An isoleucine in a loop of the target, a NIL domain-containing protein from Pseudomonadota, lay within reach of several side chains of the starting nanobody. Beside that loop, a helical surface offered a mix of small, aromatic and charged residues. Nobody measured binding here: every structure and outcome below came from a predictive model.

The target sequence: MNFKECQEKTKSSIIKVSDKGSTHATFLNKENFSYTVVKFDGCVVKNAIACDWIIEKAGVGRLVVELKGSDVDHAAEQIAAALRFLQEKGLKDLKVAALIICSRYPSIDTKVQRIKQRLARDYRAPVTVKTDGRNLVFDKLLKF

The starting nanobody: EVQLVESGGGLVQAGGSLRLSCVASGITISSQYLAWYRQPPGNERDWVATIFNSYTTYADSVKGRFTVSRDNAKNTLYLQMNSLEPEDTATYYCWDLFTEIWGQGTLVTVSS

Structure prediction before any mutation:
Amino acid sequence: MNFKECQEKTKSSIIKVSDKGSTHATFLNKENFSYTVVKFDGCVVKNAIACDWIIEKAGVGRLVVELKGSDVDHAAEQIAAALRFLQEKGLKDLKVAALIICSRYPSIDTKVQRIKQRLARDYRAPVTVKTDGRNLVFDKLLKF
Amino acid sequence: EVQLVESGGGLVQAGGSLRLSCVASGITISSQYLAWYRQPPGNERDWVATIFNSYTTYADSVKGRFTVSRDNAKNTLYLQMNSLEPEDTATYYCWDLFTEIWGQGTLVTVSS
Repeated sequence: MNFKECQEKTKSSIIKVSDKGSTHATFLNKENFSYTVVKFDGCVVKNAIACDWIIEKAGVGRLVVELKGSDVDHAAEQIAAALRFLQEKGLKDLKVAALIICSRYPSIDTKVQRIKQRLARDYRAPVTVKTDGRNLVFDKLLKF
Repeated sequence: EVQLVESGGGLVQAGGSLRLSCVASGITISSQYLAWYRQPPGNERDWVATIFNSYTTYADSVKGRFTVSRDNAKNTLYLQMNSLEPEDTATYYCWDLFTEIWGQGTLVTVSS
């Protein structure tokens, strides 16, 4: 399916994305700003080497989301594919960032720092890694 | 202009093998996110296999029988198809995520 067919626009007071299981991320939107939510894996692409979602807050930024990042290296490749996709689509008008929700925080801090440095260098994208995706503030994730 | 051109399709007996090629121009295939899809007669396009960097993934229906690979010097993506079955009859397409460009397709017919 093409990129446009895989997106939904919403002004809901809470923006929610989830995987097939119970893992999810929610973003507070009390002022009802316009968001576009793209299902990347399972709609734009159909395989295990893609991130789950791309979320755009209109006029503010784009966030690439991986909800089951148990392998940090694999999550980094999934995020890189999505960030590269945004660049190739010419979607460069807004800040970009990445979010990884994982069941356990990675035990090797240097690996996480190297991945953050790579994505910051290659895409100017800050990377946030969390074990809990509830009640996030979207704009804070765009900052280094 | 970016183009993807498939070739290597044809008629093959069940149990046989066939290798499909997808030659790219206008892009360098080594850095691309590439996939094979197939469209059986009268059906929707189905995903077959993907290659990105060192990672490959396959649809369950083709695991163990099909192998995706690429030759960067020839700027070519391959699909090696072994142990072909009549259910593998389809038009096969290569596709690039980053450009969203499709090839024109190559027909594979597997006779029983």

Residues are numbered sequentially along each chain, without an antibody numbering scheme. At the start, the binder's Tyr33, Thr50, Phe52 and Tyr55 surrounded that isoleucine, the target's Ile49, while CDR3 reached toward the target's Phe85, Glu88 and Lys89. Each candidate was made from, and compared with, the best design so far, called the parent.

With glutamine in place of Tyr33 in CDR1, the binder was predicted to outbind the starting design by a wide margin. The tyrosine had hydrogen-bonded to the target's Asn47 and leaned on Ile49 and Ala81. Glutamine settled against Ala48 and Ile49 and hydrogen-bonded to the Ile49 backbone. The binder's Thr50 also found the backbone of the target's Asn47, though a few contacts elsewhere lapsed. A slim, flexible amide may fit this loop more comfortably than a ring. This candidate became the parent.

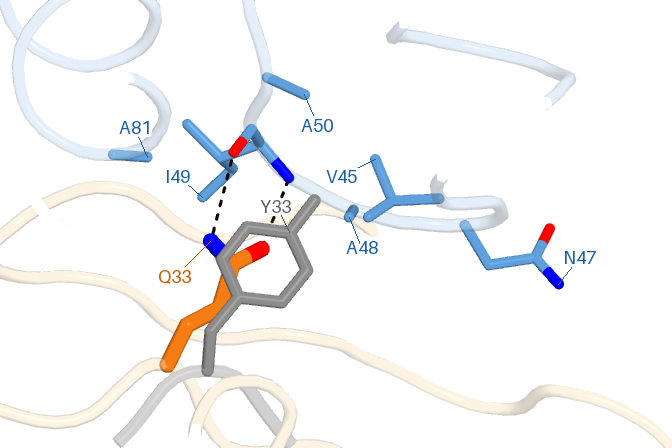
Glutamine in place of Tyr33, with the old side chain gray, the new one orange and target residues, including Asn47, Ala48 and Ile49, blue. The close-ups each come from a single predicted structure, whose polar contacts are dashed; the text counts only contacts that most of the models share.

Tryptophan in place of Ile51 and tyrosine in place of Phe52, made together in CDR2, badly hurt predicted binding. Ile51 had only grazed the target's Ile49, and tryptophan made no lasting contact. Tyr52 kept the target's Ile49 and Ala81 but traded Ala80 for Glu77, and the binder's Trp47 and Tyr55 lost hydrogen bonds to the target backbone. Either the added bulk or the new hydroxyl could have been responsible.

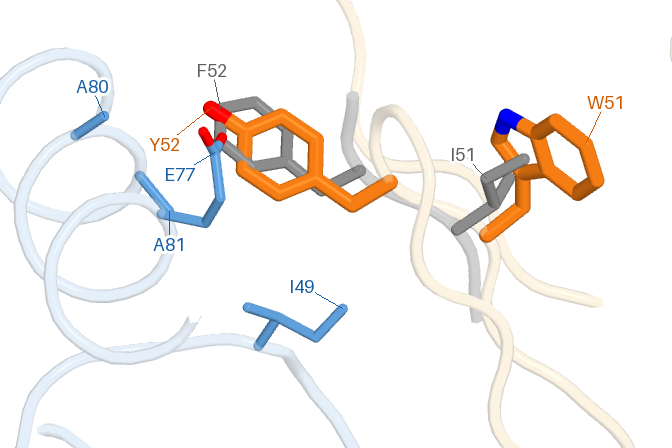
Tryptophan in place of Ile51 and tyrosine in place of Phe52, with the target's Ile49, Glu77, Ala80 and Ala81.

In the candidate with only tyrosine in place of Ile51, the modelled interaction was weakened. Both side chains merely brushed the target's Ile49, so the contacts offered no explanation. This position usually faces a nanobody's core, where a large ring might disturb the footing of CDR2.

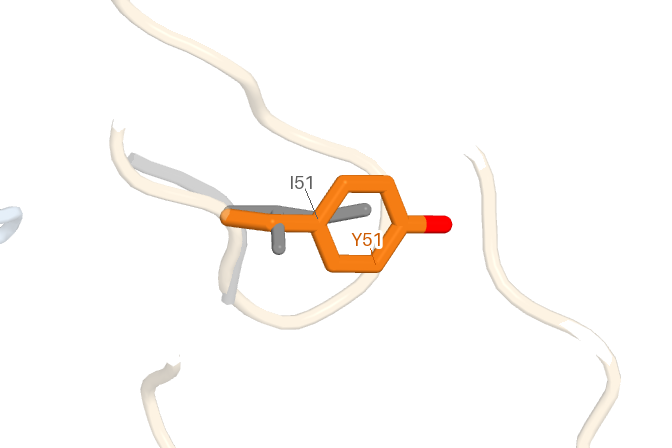
Tyrosine in place of Ile51, with no target residue close enough to be drawn.

With leucine in place of Tyr55 in CDR2, the binder was expected to outperform the parent. Tyrosine had rested on the target's Asp73, His74 and Glu77, with a hydrogen bond to the His74 backbone. Leucine gave up that bond and Asp73, kept His74 and Glu77, and reached Ile49. Nonpolar contact with the isoleucine may have been worth more than an exposed hydrogen bond, for which water competes. Leu55 was carried forward.

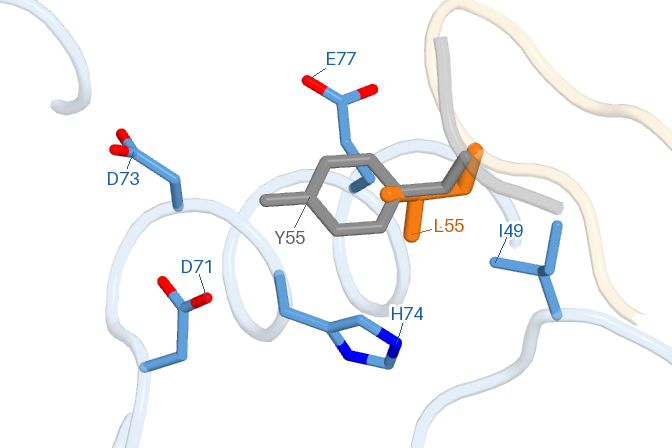
Leucine in place of Tyr55, with the target's Ile49, Asp73, His74 and Glu77.

Aspartate in place of Ser31 in CDR1 was neutral for predicted binding. Ser31 had used its backbone to hydrogen-bond to the target's Arg84, whereas aspartate only skimmed that residue. An acid near an arginine can look promising, but no salt bridge appeared, and the parent was kept.

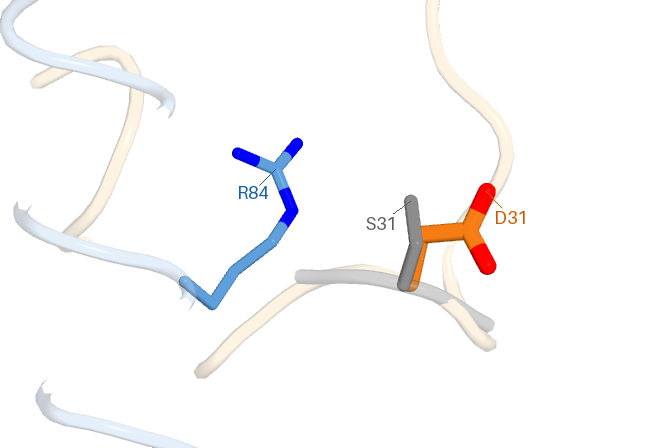
Aspartate in place of Ser31, with the target's Arg84.

In the candidate with tyrosine in place of Gln33 and asparagine in place of Ser54, the computed interaction was greatly weakened. The restored tyrosine touched the target's Val45, Asn47, Ile49 and Ala81 and hydrogen-bonded to Asn47 and the Ile49 backbone, but the binder's Thr50 lost its bond to the Asn47 backbone. Asn54 held no steady contact. The earlier result at position 33 made tyrosine the likelier culprit, though this pair could not prove it. Touching more of the target evidently did not guarantee a better fit.

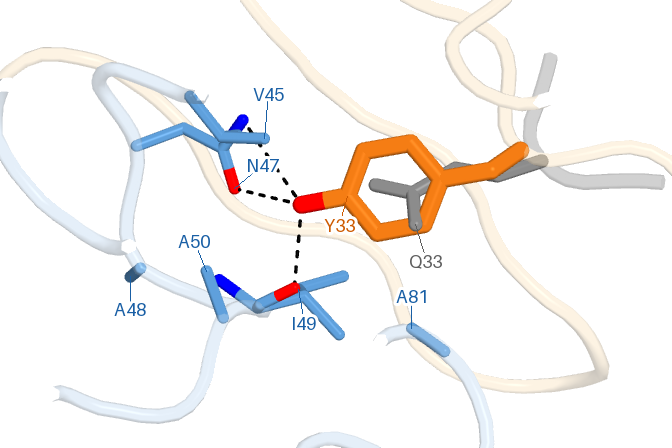
Tyrosine in place of Gln33, with the target's Val45, Asn47, Ile49 and Ala81.

With leucine in place of Phe52, the binder was predicted to fall far short of the parent. The phenyl ring had spanned the target's Ile49, Ala80 and Ala81, and leucine reached only Ile49. Two CDR3 contacts, with the target's Val45 and Phe85, also disappeared. Alanines leave room on a helix face for a broad, flat side chain, and leucine was probably too small to fill it.

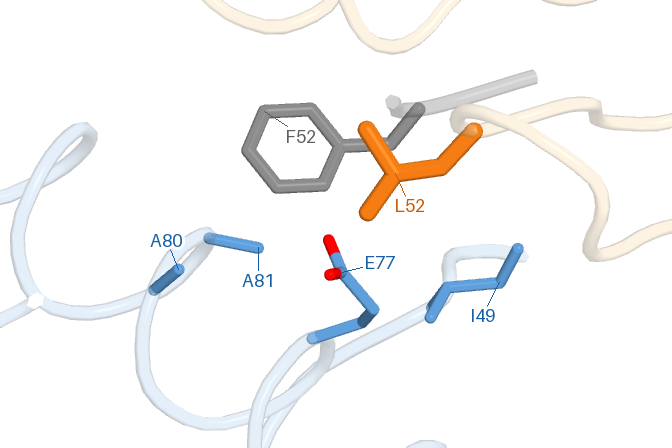
Leucine in place of Phe52, with the target's Ile49, Ala80 and Ala81.

Threonine in place of Gln33 sharply reduced predicted binding. The model could not place this binder on the target with confidence, so there were no new contacts to read. Threonine is polar but short and branched, and it may have been unable to reach the target's Ile49 backbone as glutamine had.

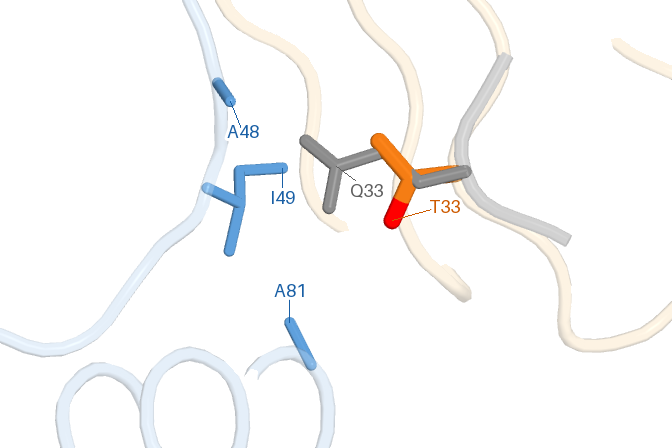
Threonine in place of Gln33, laid onto the parent's pose, with the target's Ala48, Ile49 and Ala81.

In the candidate with alanine in place of Gln33, the modelled interaction was also much weaker, again with no reliable pose. A methyl group offers no hydrogen bond and little surface for the target's Ala48 and Ile49. Removing the original ring was apparently not enough: the position seemed to need glutamine's reach and polarity along with its slimness.

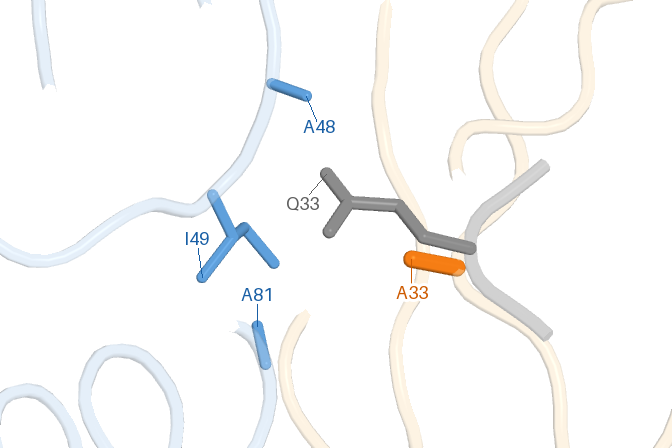
Alanine in place of Gln33, with the target's Ala48, Ile49 and Ala81.

With glutamine in place of Ser31, the binder was expected to match the parent. The hydrogen bond to the target's Arg84 survived, as suits a bond made by the binder's backbone. The side chain here seemed to matter little, and serine stayed.

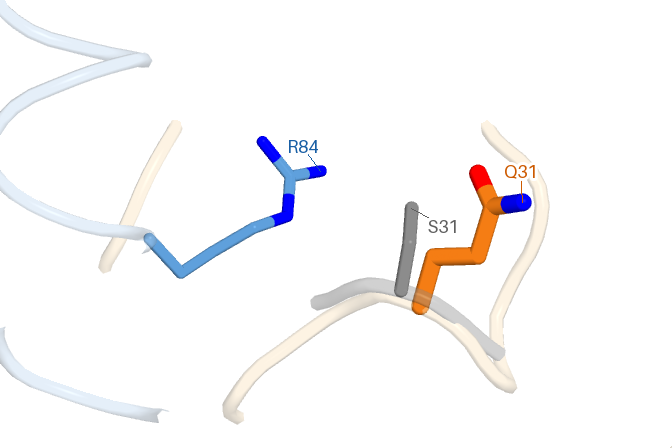
Glutamine in place of Ser31, with the target's Arg84.

Lysine in place of Ser54 in CDR2 made no real difference to computed binding. Serine had been at the very edge of the target's Glu77, and lysine formed no stable contact despite its complementary charge. It probably remained in solvent, and the mutation was not kept.

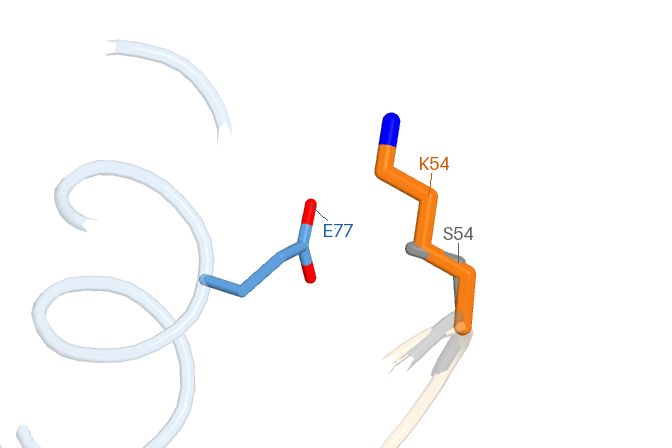
Lysine in place of Ser54, with the target's Glu77.

In the candidate with phenylalanine in place of Leu97 and alanine in place of Thr99, both in CDR3, the predicted interaction was strengthened. Leucine had touched the target's Val45, while the ring lay against Asn47 and Ala48, in the loop already held by the binder's Gln33. Neither residue at position 99 made steady contact. The ring's broader face was a plausible cause, but an effect of alanine on the shape of CDR3 could not be excluded. Both mutations passed into the new parent.

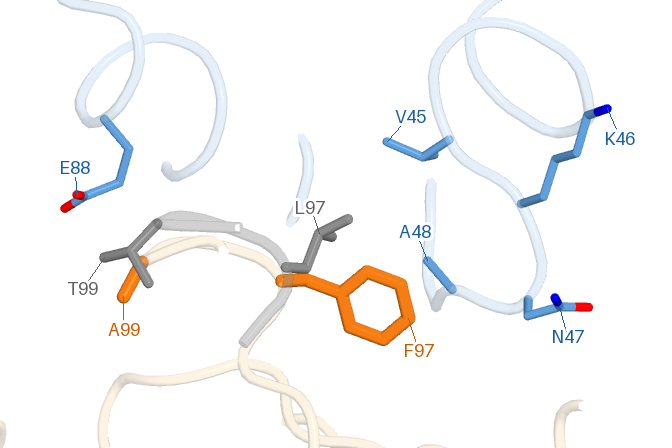
Phenylalanine in place of Leu97 and alanine in place of Thr99, with the target's Val45, Asn47 and Ala48.

With methionine in place of Phe98 in CDR3, the binder was predicted to underperform the parent severely. Both residues lay against the target's Arg84 and Glu88, so the contacts alone did not account for the drop. A rigid aromatic face may cover those long side chains better than a flexible chain does, and it can interact favorably with arginine's positive charge.

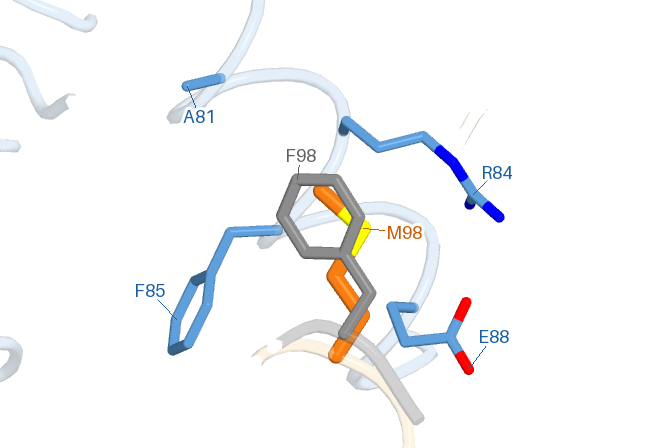
Methionine in place of Phe98, with the target's Arg84, Phe85 and Glu88.

Valine in place of Thr50 and glutamine in place of Ser54 together cost a great deal of modelled binding. Valine has threonine's shape without its hydroxyl. It touched the target's Ile49, but the hydrogen bond to the Asn47 backbone was gone, as was the contact between the binder's Phe97 and that asparagine. Gln54 found no lasting partner. Since position 54 had tolerated lysine, suspicion fell on the lost hydroxyl, although valine was never tested alone.

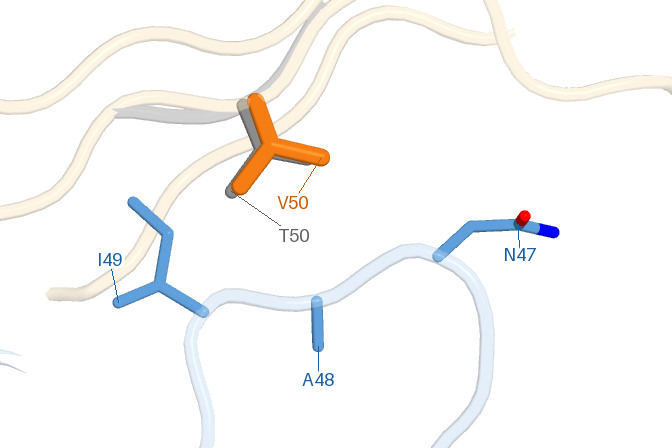
Valine in place of Thr50, with the target's Asn47, Ala48 and Ile49.

In the candidate with aspartate in place of Phe98, the computed interaction was far weaker, and no dependable pose emerged. Aspartate might in principle pair with the target's Arg84, but it removed the ring and would put a negative charge near Glu88. As with methionine, the result suggested a need for aromatic surface here.

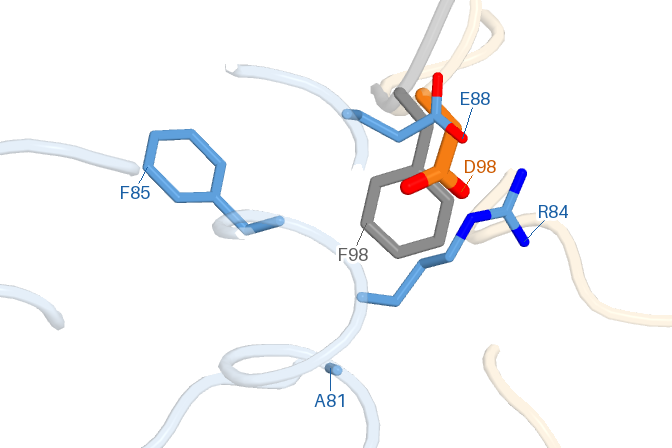
Aspartate in place of Phe98, laid onto the parent's pose, with the target's Arg84, Phe85 and Glu88.

With proline in place of Leu55 and alanine in place of Thr57, the binder was expected to trail the parent. Proline touched the same target residues as leucine, Ile49, His74 and Glu77, and position 57 still only grazed Ile49. The contacts left the loss unexplained. Proline might have constrained the CDR2 backbone, but the two mutations could not be separated.

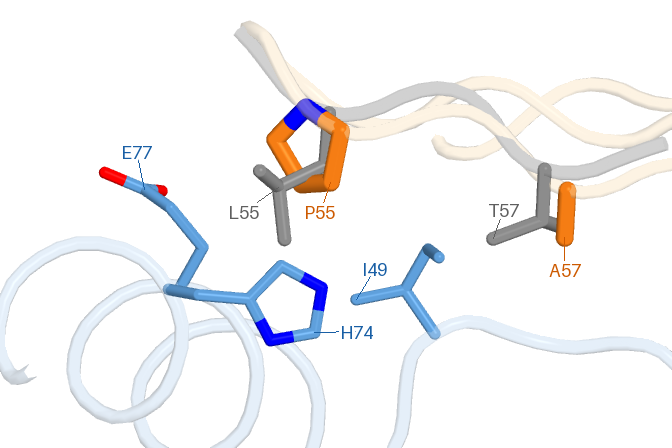
Proline in place of Leu55 and alanine in place of Thr57, with the target's Ile49, His74 and Glu77.

The best design overall carried Gln33, Leu55, Phe97 and Ala99. It had a confidently modelled interface and was predicted to bind far better than the starting nanobody.

Its sequence: EVQLVESGGGLVQAGGSLRLSCVASGITISSQQLAWYRQPPGNERDWVATIFNSLTTYADSVKGRFTVSRDNAKNTLYLQMNSLEPEDTATYYCWDFFAEIWGQGTLVTVSS

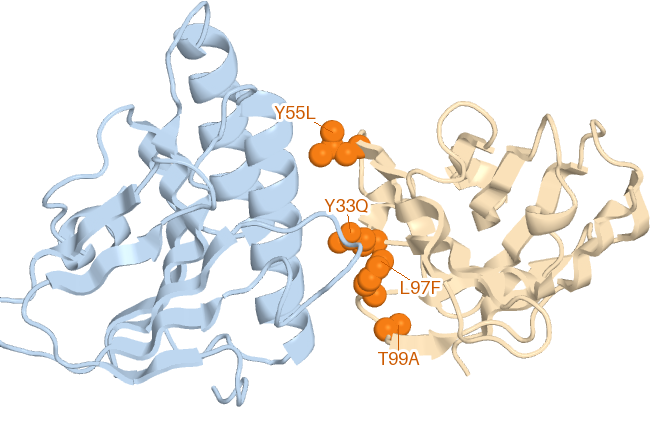
The whole final complex, with the target pale blue, the binder pale orange and the side chains that differ from the start as orange spheres.

For this target, the predictions favored a binder that grips the loop from Asn47 to Ile49 by its backbone and covers the nonpolar surface around it. On the binder, that meant glutamine at 33 for the Ile49 backbone and, probably, a hydroxyl at 50 for the Asn47 backbone. It meant phenylalanine at 52 to bridge the target's Ile49 to Ala80 and Ala81, and leucine at 55 between Ile49, His74 and Glu77. In CDR3, the predictions favored an aromatic ring at 98 against the target's Arg84 and Glu88, and phenylalanine at 97 against the loop, at least when paired with Ala99. The binder's Trp47, Asn53 and Glu100 also bonded to the target's Asn47, Glu77 and Lys89 respectively, but were never varied.

The predictions argued against tyrosine or short side chains at binder position 33, large aromatics at 51, and giving up the ring at 52 or 98. Charges added at 31 and 54 brought no predicted gain, even with an opposite charge nearby on the target.